Researcher: The target is precorrin-2 dehydrogenase from Enterococcus: MYPIMIDIKQFPVIVFGGGKIATRKVRQLVKEAARPMVIAPDLTEELEDLLRHDKITAQKRPFKAGDTTSYTFVFICTNDSAVNQQILEETTAEQFVNDTTKQERSNFFNLAIVEKKGFKIAISSQGSSPTKTKQLKQKIEKLIENEEA

The starting minibinder is: GDLVLGIKGPDDDPDRIRILITRTDDDGEISWILLIIRRDGSEVTPEAYRPSPAQDRLAEKIVELVRQ

The predicted pose of the binder on its target:
């Protein structure tokens, strides 16, 4: 995988799902000043708080056909495999899709990130085991801790 | 801020590790080094945009980590 830096706030982002996985994805997006649309029947308390503070938009309902239209980034985070399949099937090749339930159907991914001492270091390792990637991340974290500014 | 994501590239090589070392200063100015490292550490292809001396030192140390 190739790491890219993106000013995510400039792009329309939609998140399907309102559970723990969706909450984690939305938290990362809001941290980077994106304001995603969230579609789910129910939202976690954290998502409700973000909605109240105008950090996200939301529609408290299930997915319906056409919901992905005009969105550049699509996160599929529901617990219903049939719904996830329907969402994926309406997306196009011009969209960036992350299906958290079937990563082989995703065309973009989160990376291992070390964020310390003003640096953000992304580790992209295609074909590596998750264990090897985690070990490298930990070694880089220690390397930065031992570096005095 | 900037979000860092992984994408599938046209030349995705499973034998390479890619490490992006980035900073954004208080004025929003970005600097980065991209290291493309063969898994055995035998080849390193760096690319950079306005790298700081600190980023250069960190990049060298990361290459040594991969070679161990």
């Amino acid at each position: 995988m190739y790491p890219i830096m993106i000013d995510i706030k400039q792009f329309p982002v939609i998140v399907f799902g309102g559970g723990k996985i969706a909450t984690r994805k939305v938290r990362q997006l809001v941290k980077e000043a994106a304001r995603p649309m969230v579609i789910a029947p129910d939202l976690t308390e954290e998502l409700e708080d973000l909605l109240r503070h105008d950090k996200i938009t939301a529609q408290k309902r299930p997915f319906k056909a056409g919901d992905t239209t005009s969105y550049t980034f699509v996160f599929i985070c529901t617990n219903d495999s049939a719904v996830n399949q329907q969402i994926l099937e309406e997306t196009t090749a011009e969209q960036f899709v992350n299906d958290t339930t079937k990563q082989e159907r995703s065309n973009f991914f989160n990376l291992a990130i070390v964020e310390k001492k003003g640096f953000k270091i992304a580790i992209s390792s295609q074909g590596s085991s998750p264990t090897k990637t985690k070990q490298l991340k930990q070694k880089i974290e220690k390397l930065i801790e031992n570096e005095e500014a | 801020g900037d979000l860092v994501l992984g994408i599938k590239g046209p030349d995705d090589d499973p034998d390479r590790i890619r490490i992006l070392i980035t900073r954004t200063d208080d004025d929003g100015e970005i600097s980065w080094i991209l290291l493309i490292i063969r898994r055995d550490g035998s080849e390193v292809t760096p690319e950079a945009y306005r790298p700081s001396p600190a980023q250069d030192r960190l990049a060298e140390k990361i290459v040594e980590l991969v070679r161990q």

Modeller: All structures and changes in binding here are predictions, not measurements.

Researcher: What does L20M/I21F do to the binder?

Modeller: The modelled interaction gets much weaker. On the binder's second strand, L20 packs against target P3 and M5, whereas methionine keeps only P3. F21 still meets target I121, but binder T22 loses a hydrogen bond to the target's K120 backbone. The new shapes may disturb the strand's fit, though either substitution could be responsible.

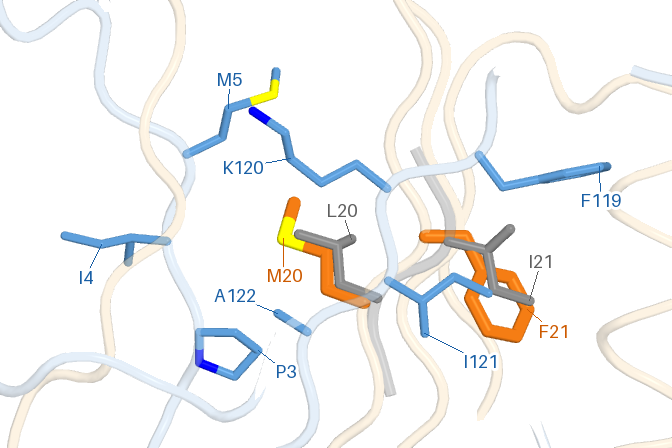
L20M/I21F near target P3, M5 and I121, with old side chains gray, new ones orange and target residues blue. Only one of the repeated predictions is pictured each time, with dashes for its possible hydrogen bonds; the text counts only contacts that most of the models share.

Researcher: And T22S, on the same strand?

Modeller: Predicted binding is essentially unchanged. Serine keeps threonine's hydroxyl, its contact with target M5 and its hydrogen bonds to target K120, so the methyl group seems dispensable.

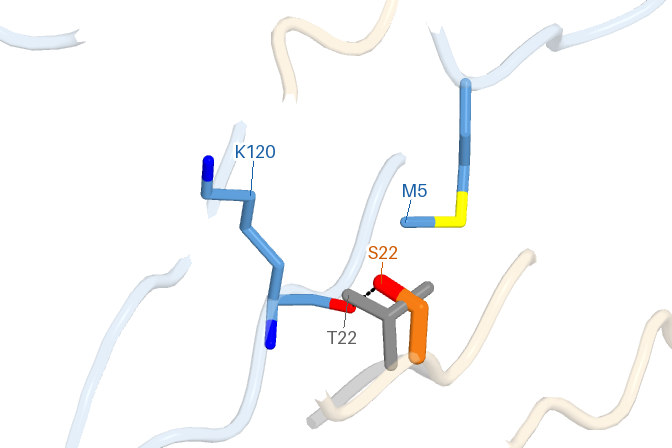
T22S beside target M5 and K120.

Researcher: What about R39K, in a loop?

Modeller: It performs like the starting design in silico. Lysine retains the hydrogen bond to the target's Q126 backbone and loses the one to S128, which apparently matters little.

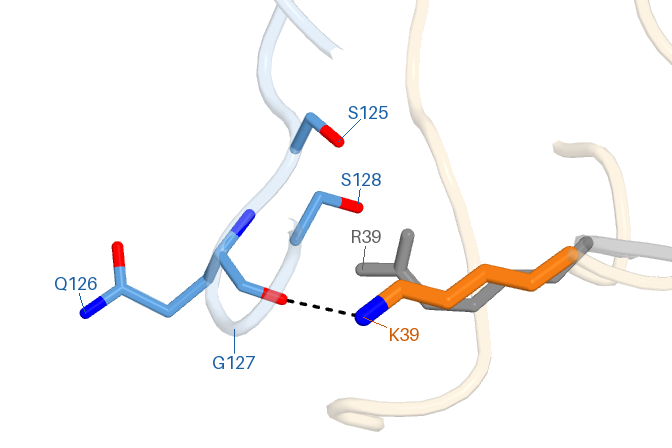
R39K near target Q126 and S128.

Researcher: How does I17V/R23K fare?

Modeller: The modelled interaction holds steady. On the second strand, I17 only grazes the target, while valine rests against target S125. Lysine, with a similar hydrocarbon stem, takes over arginine's contact with target F119.

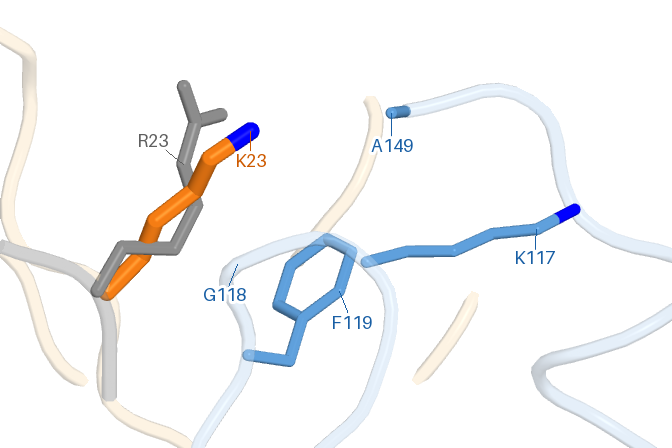
R23K beside target F119.

Researcher: And A54S/L58I, in the helix?

Modeller: Predicted binding stays level. Position 54 hardly reaches the target either way. L58 lies against the target's hydrophobic F119, I121, L143 and I144, and isoleucine trades I121 for E147 while keeping the rest.

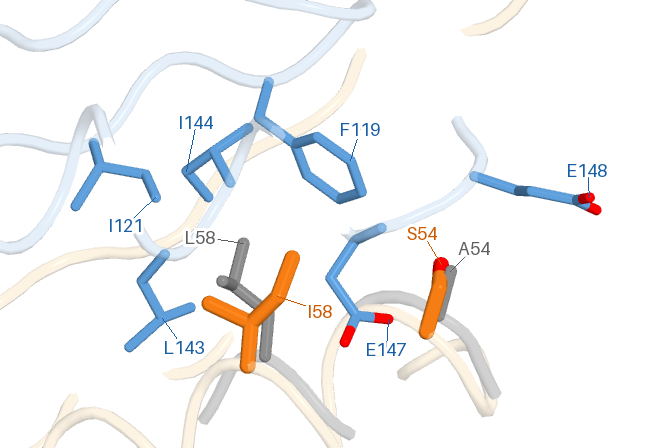
A54S/L58I near target F119, I121, L143 and I144.

Researcher: What happens with L58A/K61T?

Modeller: There is no real change in silico. Alanine keeps only target F119, and threonine keeps target L143 but loses the salt bridge to E147. Binder I21 gains contact with F119, yet the contacts don't fully explain why such losses are tolerated.

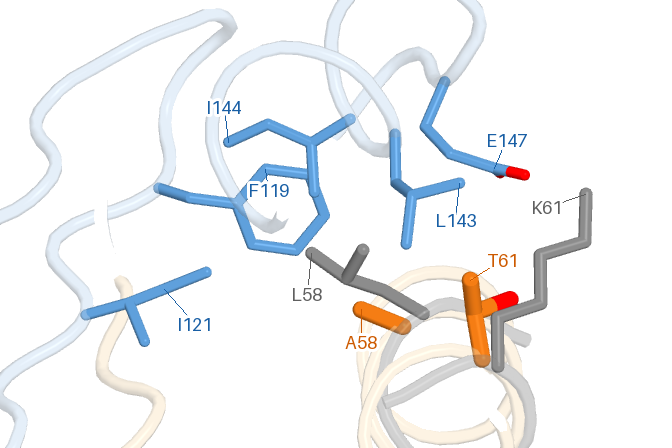
L58A/K61T near target F119, L143 and E147.

Researcher: What about L3F, on the first strand?

Modeller: It matches the starting design in silico. Phenylalanine preserves the backbone bond to target I6 and the packing on I8 and E32, and also reaches Q28 and L29. Extra contact need not bring a gain.

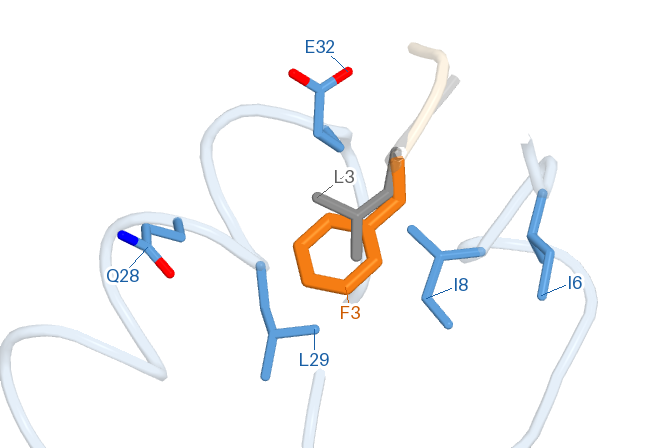
L3F among target I8, Q28, L29 and E32.

Researcher: And L3I/I30L?

Modeller: The modelled interaction is about as strong as before. Both swaps exchange hydrophobic isomers. Position 3 keeps target I6, I8 and E32, and position 30, on the third strand, keeps target M5.

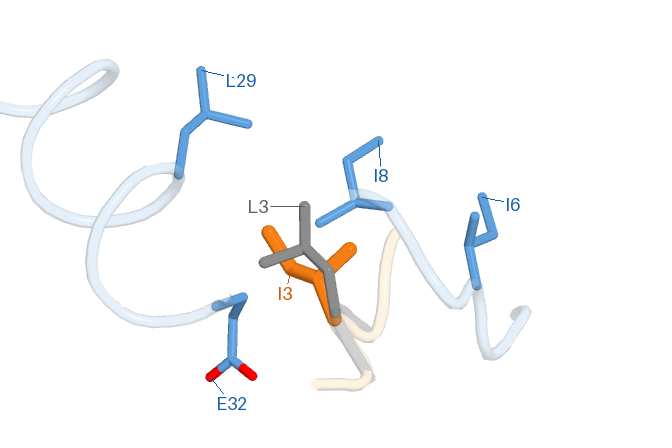
L3I beside target I6, I8 and E32.

Researcher: What comes of L5I/K8P?

Modeller: It outperforms the starting design in silico and becomes the current lead. On the first strand, isoleucine keeps leucine's backbone bond to target I4 and its packing on F108, and adds packing on I4 and I6. In the following loop, proline meets target F109 as lysine did. Beta-branched isoleucine suits a strand and proline may stiffen the loop, but their contributions can't be separated.

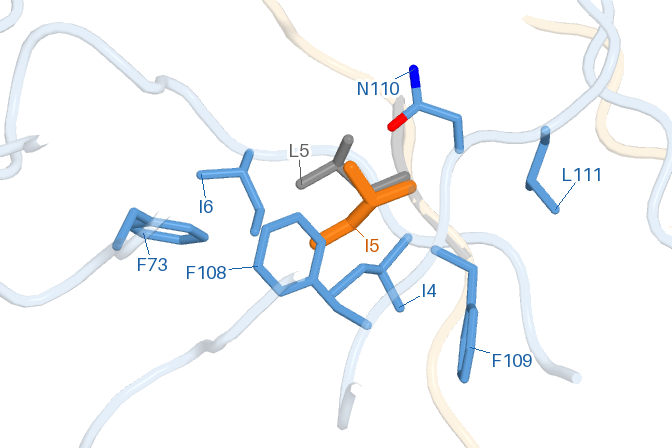
L5I among target I4, I6 and F108.

Researcher: What does D2Y do on top of that?

Modeller: The modelled interaction gets stronger, and this becomes the current lead. In the binder's opening loop, aspartate sits near the like-charged target D7. Tyrosine removes that pairing, keeps contact with target M5 and the backbone hydrogen bonds to E32 and K120, and adds packing on K120. Binder I21 also gains target F119. A ring against lysine's hydrocarbon stem plausibly helps, perhaps along with the charge relief.

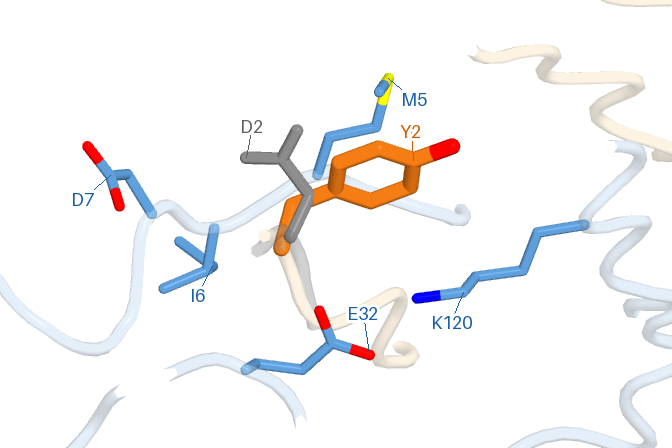
D2Y near target M5, D7 and K120.

Researcher: How about K61L?

Modeller: It is on a par with the current lead in silico. Leucine keeps target L143 but cannot form the salt bridge to E147. As with threonine here, that bridge looks optional.

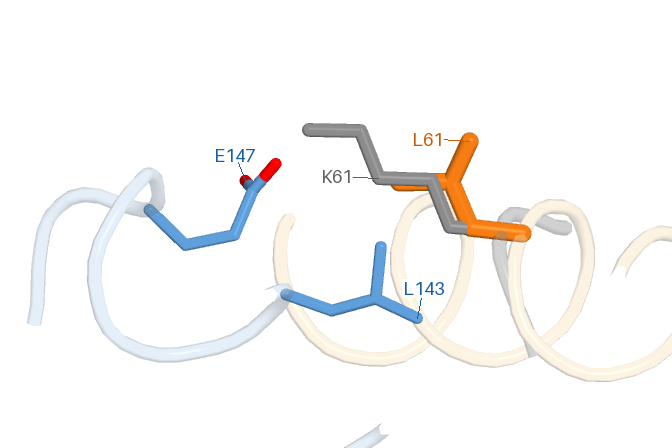
K61L beside target L143 and E147.

Researcher: And R23Q?

Modeller: Predicted binding hardly moves. Glutamine still lies against target F119, suggesting that the positive charge is unnecessary, although binder L58 loses contact with target I121.

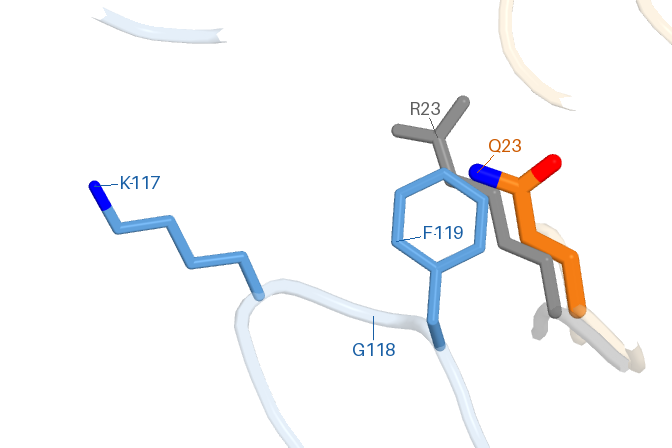
R23Q beside target F119.

Researcher: What about Y2F/L20H?

Modeller: It underperforms the current lead by a wide margin in silico. Phenylalanine keeps target M5 but packs on I6 and D7 instead of K120. Histidine retains leucine's contacts, placing a polar ring against the hydrophobic target P3 and M5. Binder I21 loses target F119, and binder T22 loses a hydrogen bond to the K120 backbone, as with L20M/I21F. That repetition casts suspicion on position 20, but neither round isolates it.

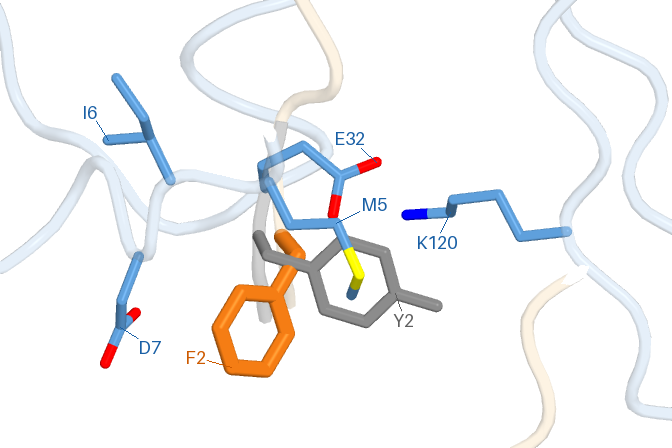
Y2F near target M5, I6, D7 and K120.

Researcher: And Y2Q alone?

Modeller: The modelled interaction gets weaker. Glutamine keeps the backbone hydrogen bonds and target M5, but packs on D7 instead of K120, and binder I21 again loses target F119. Since glutamine is also neutral, tyrosine seems to offer more than the absence of charge.

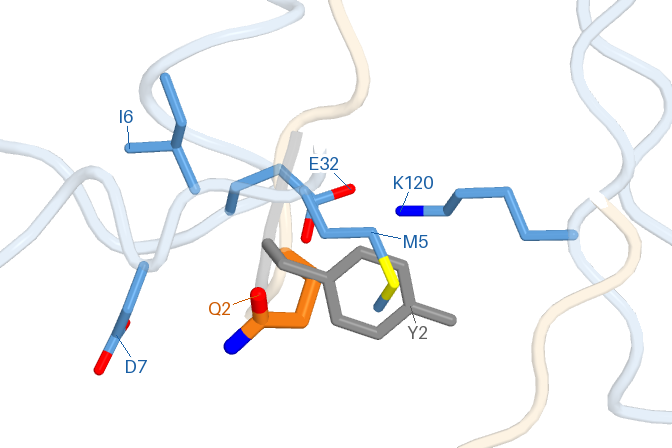
Y2Q near target M5, D7 and K120.

Researcher: How does I7L/R16L do?

Modeller: It ties with the current lead in silico. On the first strand, L7 keeps the backbone bond to target Y2 and the packing on I4 and F96, adding F108. Position 16, on the second strand, only skims the target with either side chain.

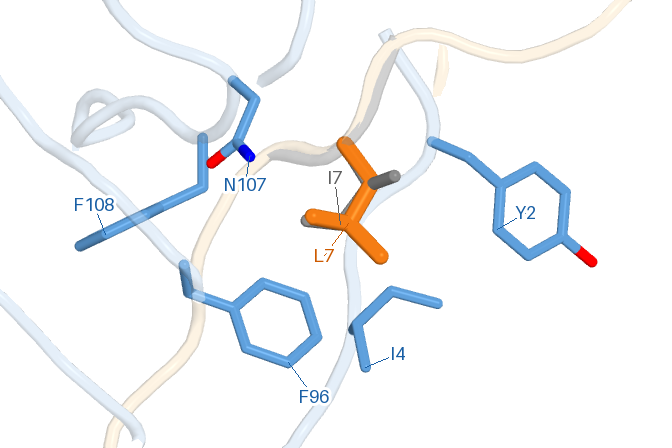
I7L among target Y2, I4, F96 and F108.

Researcher: What does D12E change?

Modeller: Predicted binding remains about the same. Aspartate rests against target Q126, while the longer glutamate hydrogen-bonds to Q126 and the target's M1 backbone. These loop bonds may merely replace bonds to water.

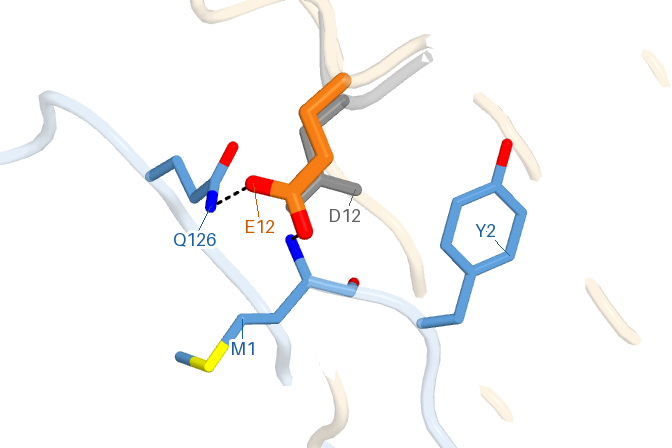
D12E near target M1 and Q126.

Researcher: And R18K?

Modeller: The modelled interaction is comparable. Lysine preserves the second strand's backbone bond to target S124 and the packing on Y2 and P3, so either long stem seems adequate. Binder I21 loses target F119 here too, so that contact alone is unlikely to explain the earlier drops.

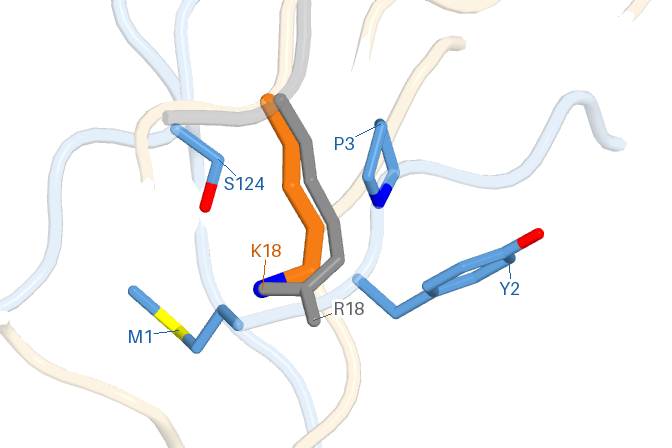
R18K beside target Y2, P3 and S124.

Researcher: What about R16K?

Modeller: It makes no appreciable difference in silico. Arginine brushes target S124 and lysine brushes S124 and Q126, leaving little to gain or lose.

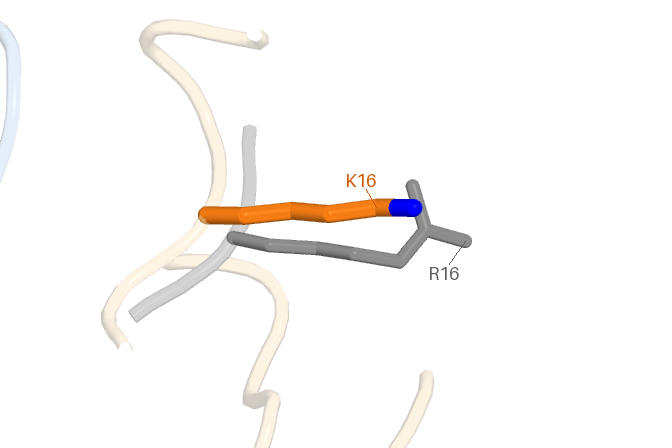
R16K, with no target residue close enough to be drawn.

Researcher: Which design comes out best?

Modeller: The one carrying D2Y/L5I/K8P, which far outperforms the starting design in silico and has a confidently predicted interface: GYLVIGIPGPDDDPDRIRILITRTDDDGEISWILLIIRRDGSEVTPEAYRPSPAQDRLAEKIVELVRQ

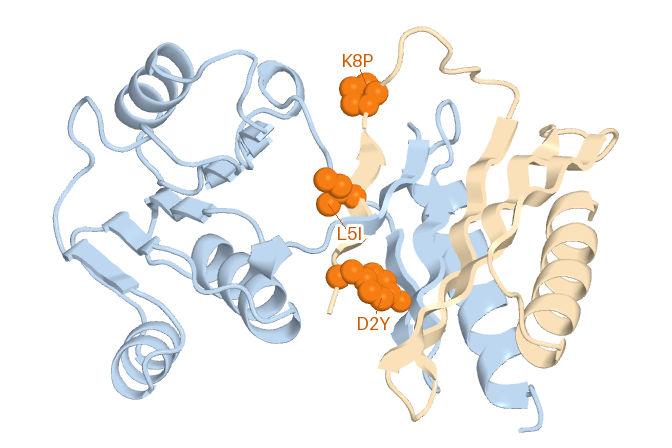
The final complex, with the target pale blue, the binder pale orange and side chains that differ from the start as orange spheres.

Researcher: So what does this target want from a binder?

Modeller: The predictions favor two strands paired with the target's backbone: binder positions 3, 5 and 7 with target I6, I4 and Y2, and positions 18, 20 and 22 with S124, A122 and K120. Positions 3, 5 and 7 suit hydrophobic side chains, with isoleucine at 5 favored together with proline at 8. Position 2 favors tyrosine against target M5 and K120, over aspartate or glutamine.

They also favor keeping L20 and I21 over target P3, M5 and I121, with a small hydroxyl side chain at 22. Avoid L20M/I21F and Y2F/L20H, the pairs behind both large predicted losses. The binder's helix covers the hydrophobic patch around target F119, I140 and L143 but tolerates changes at 58 and 61, and extra hydrogen bonds at 12 or charge at 23 bring no evident predicted advantage.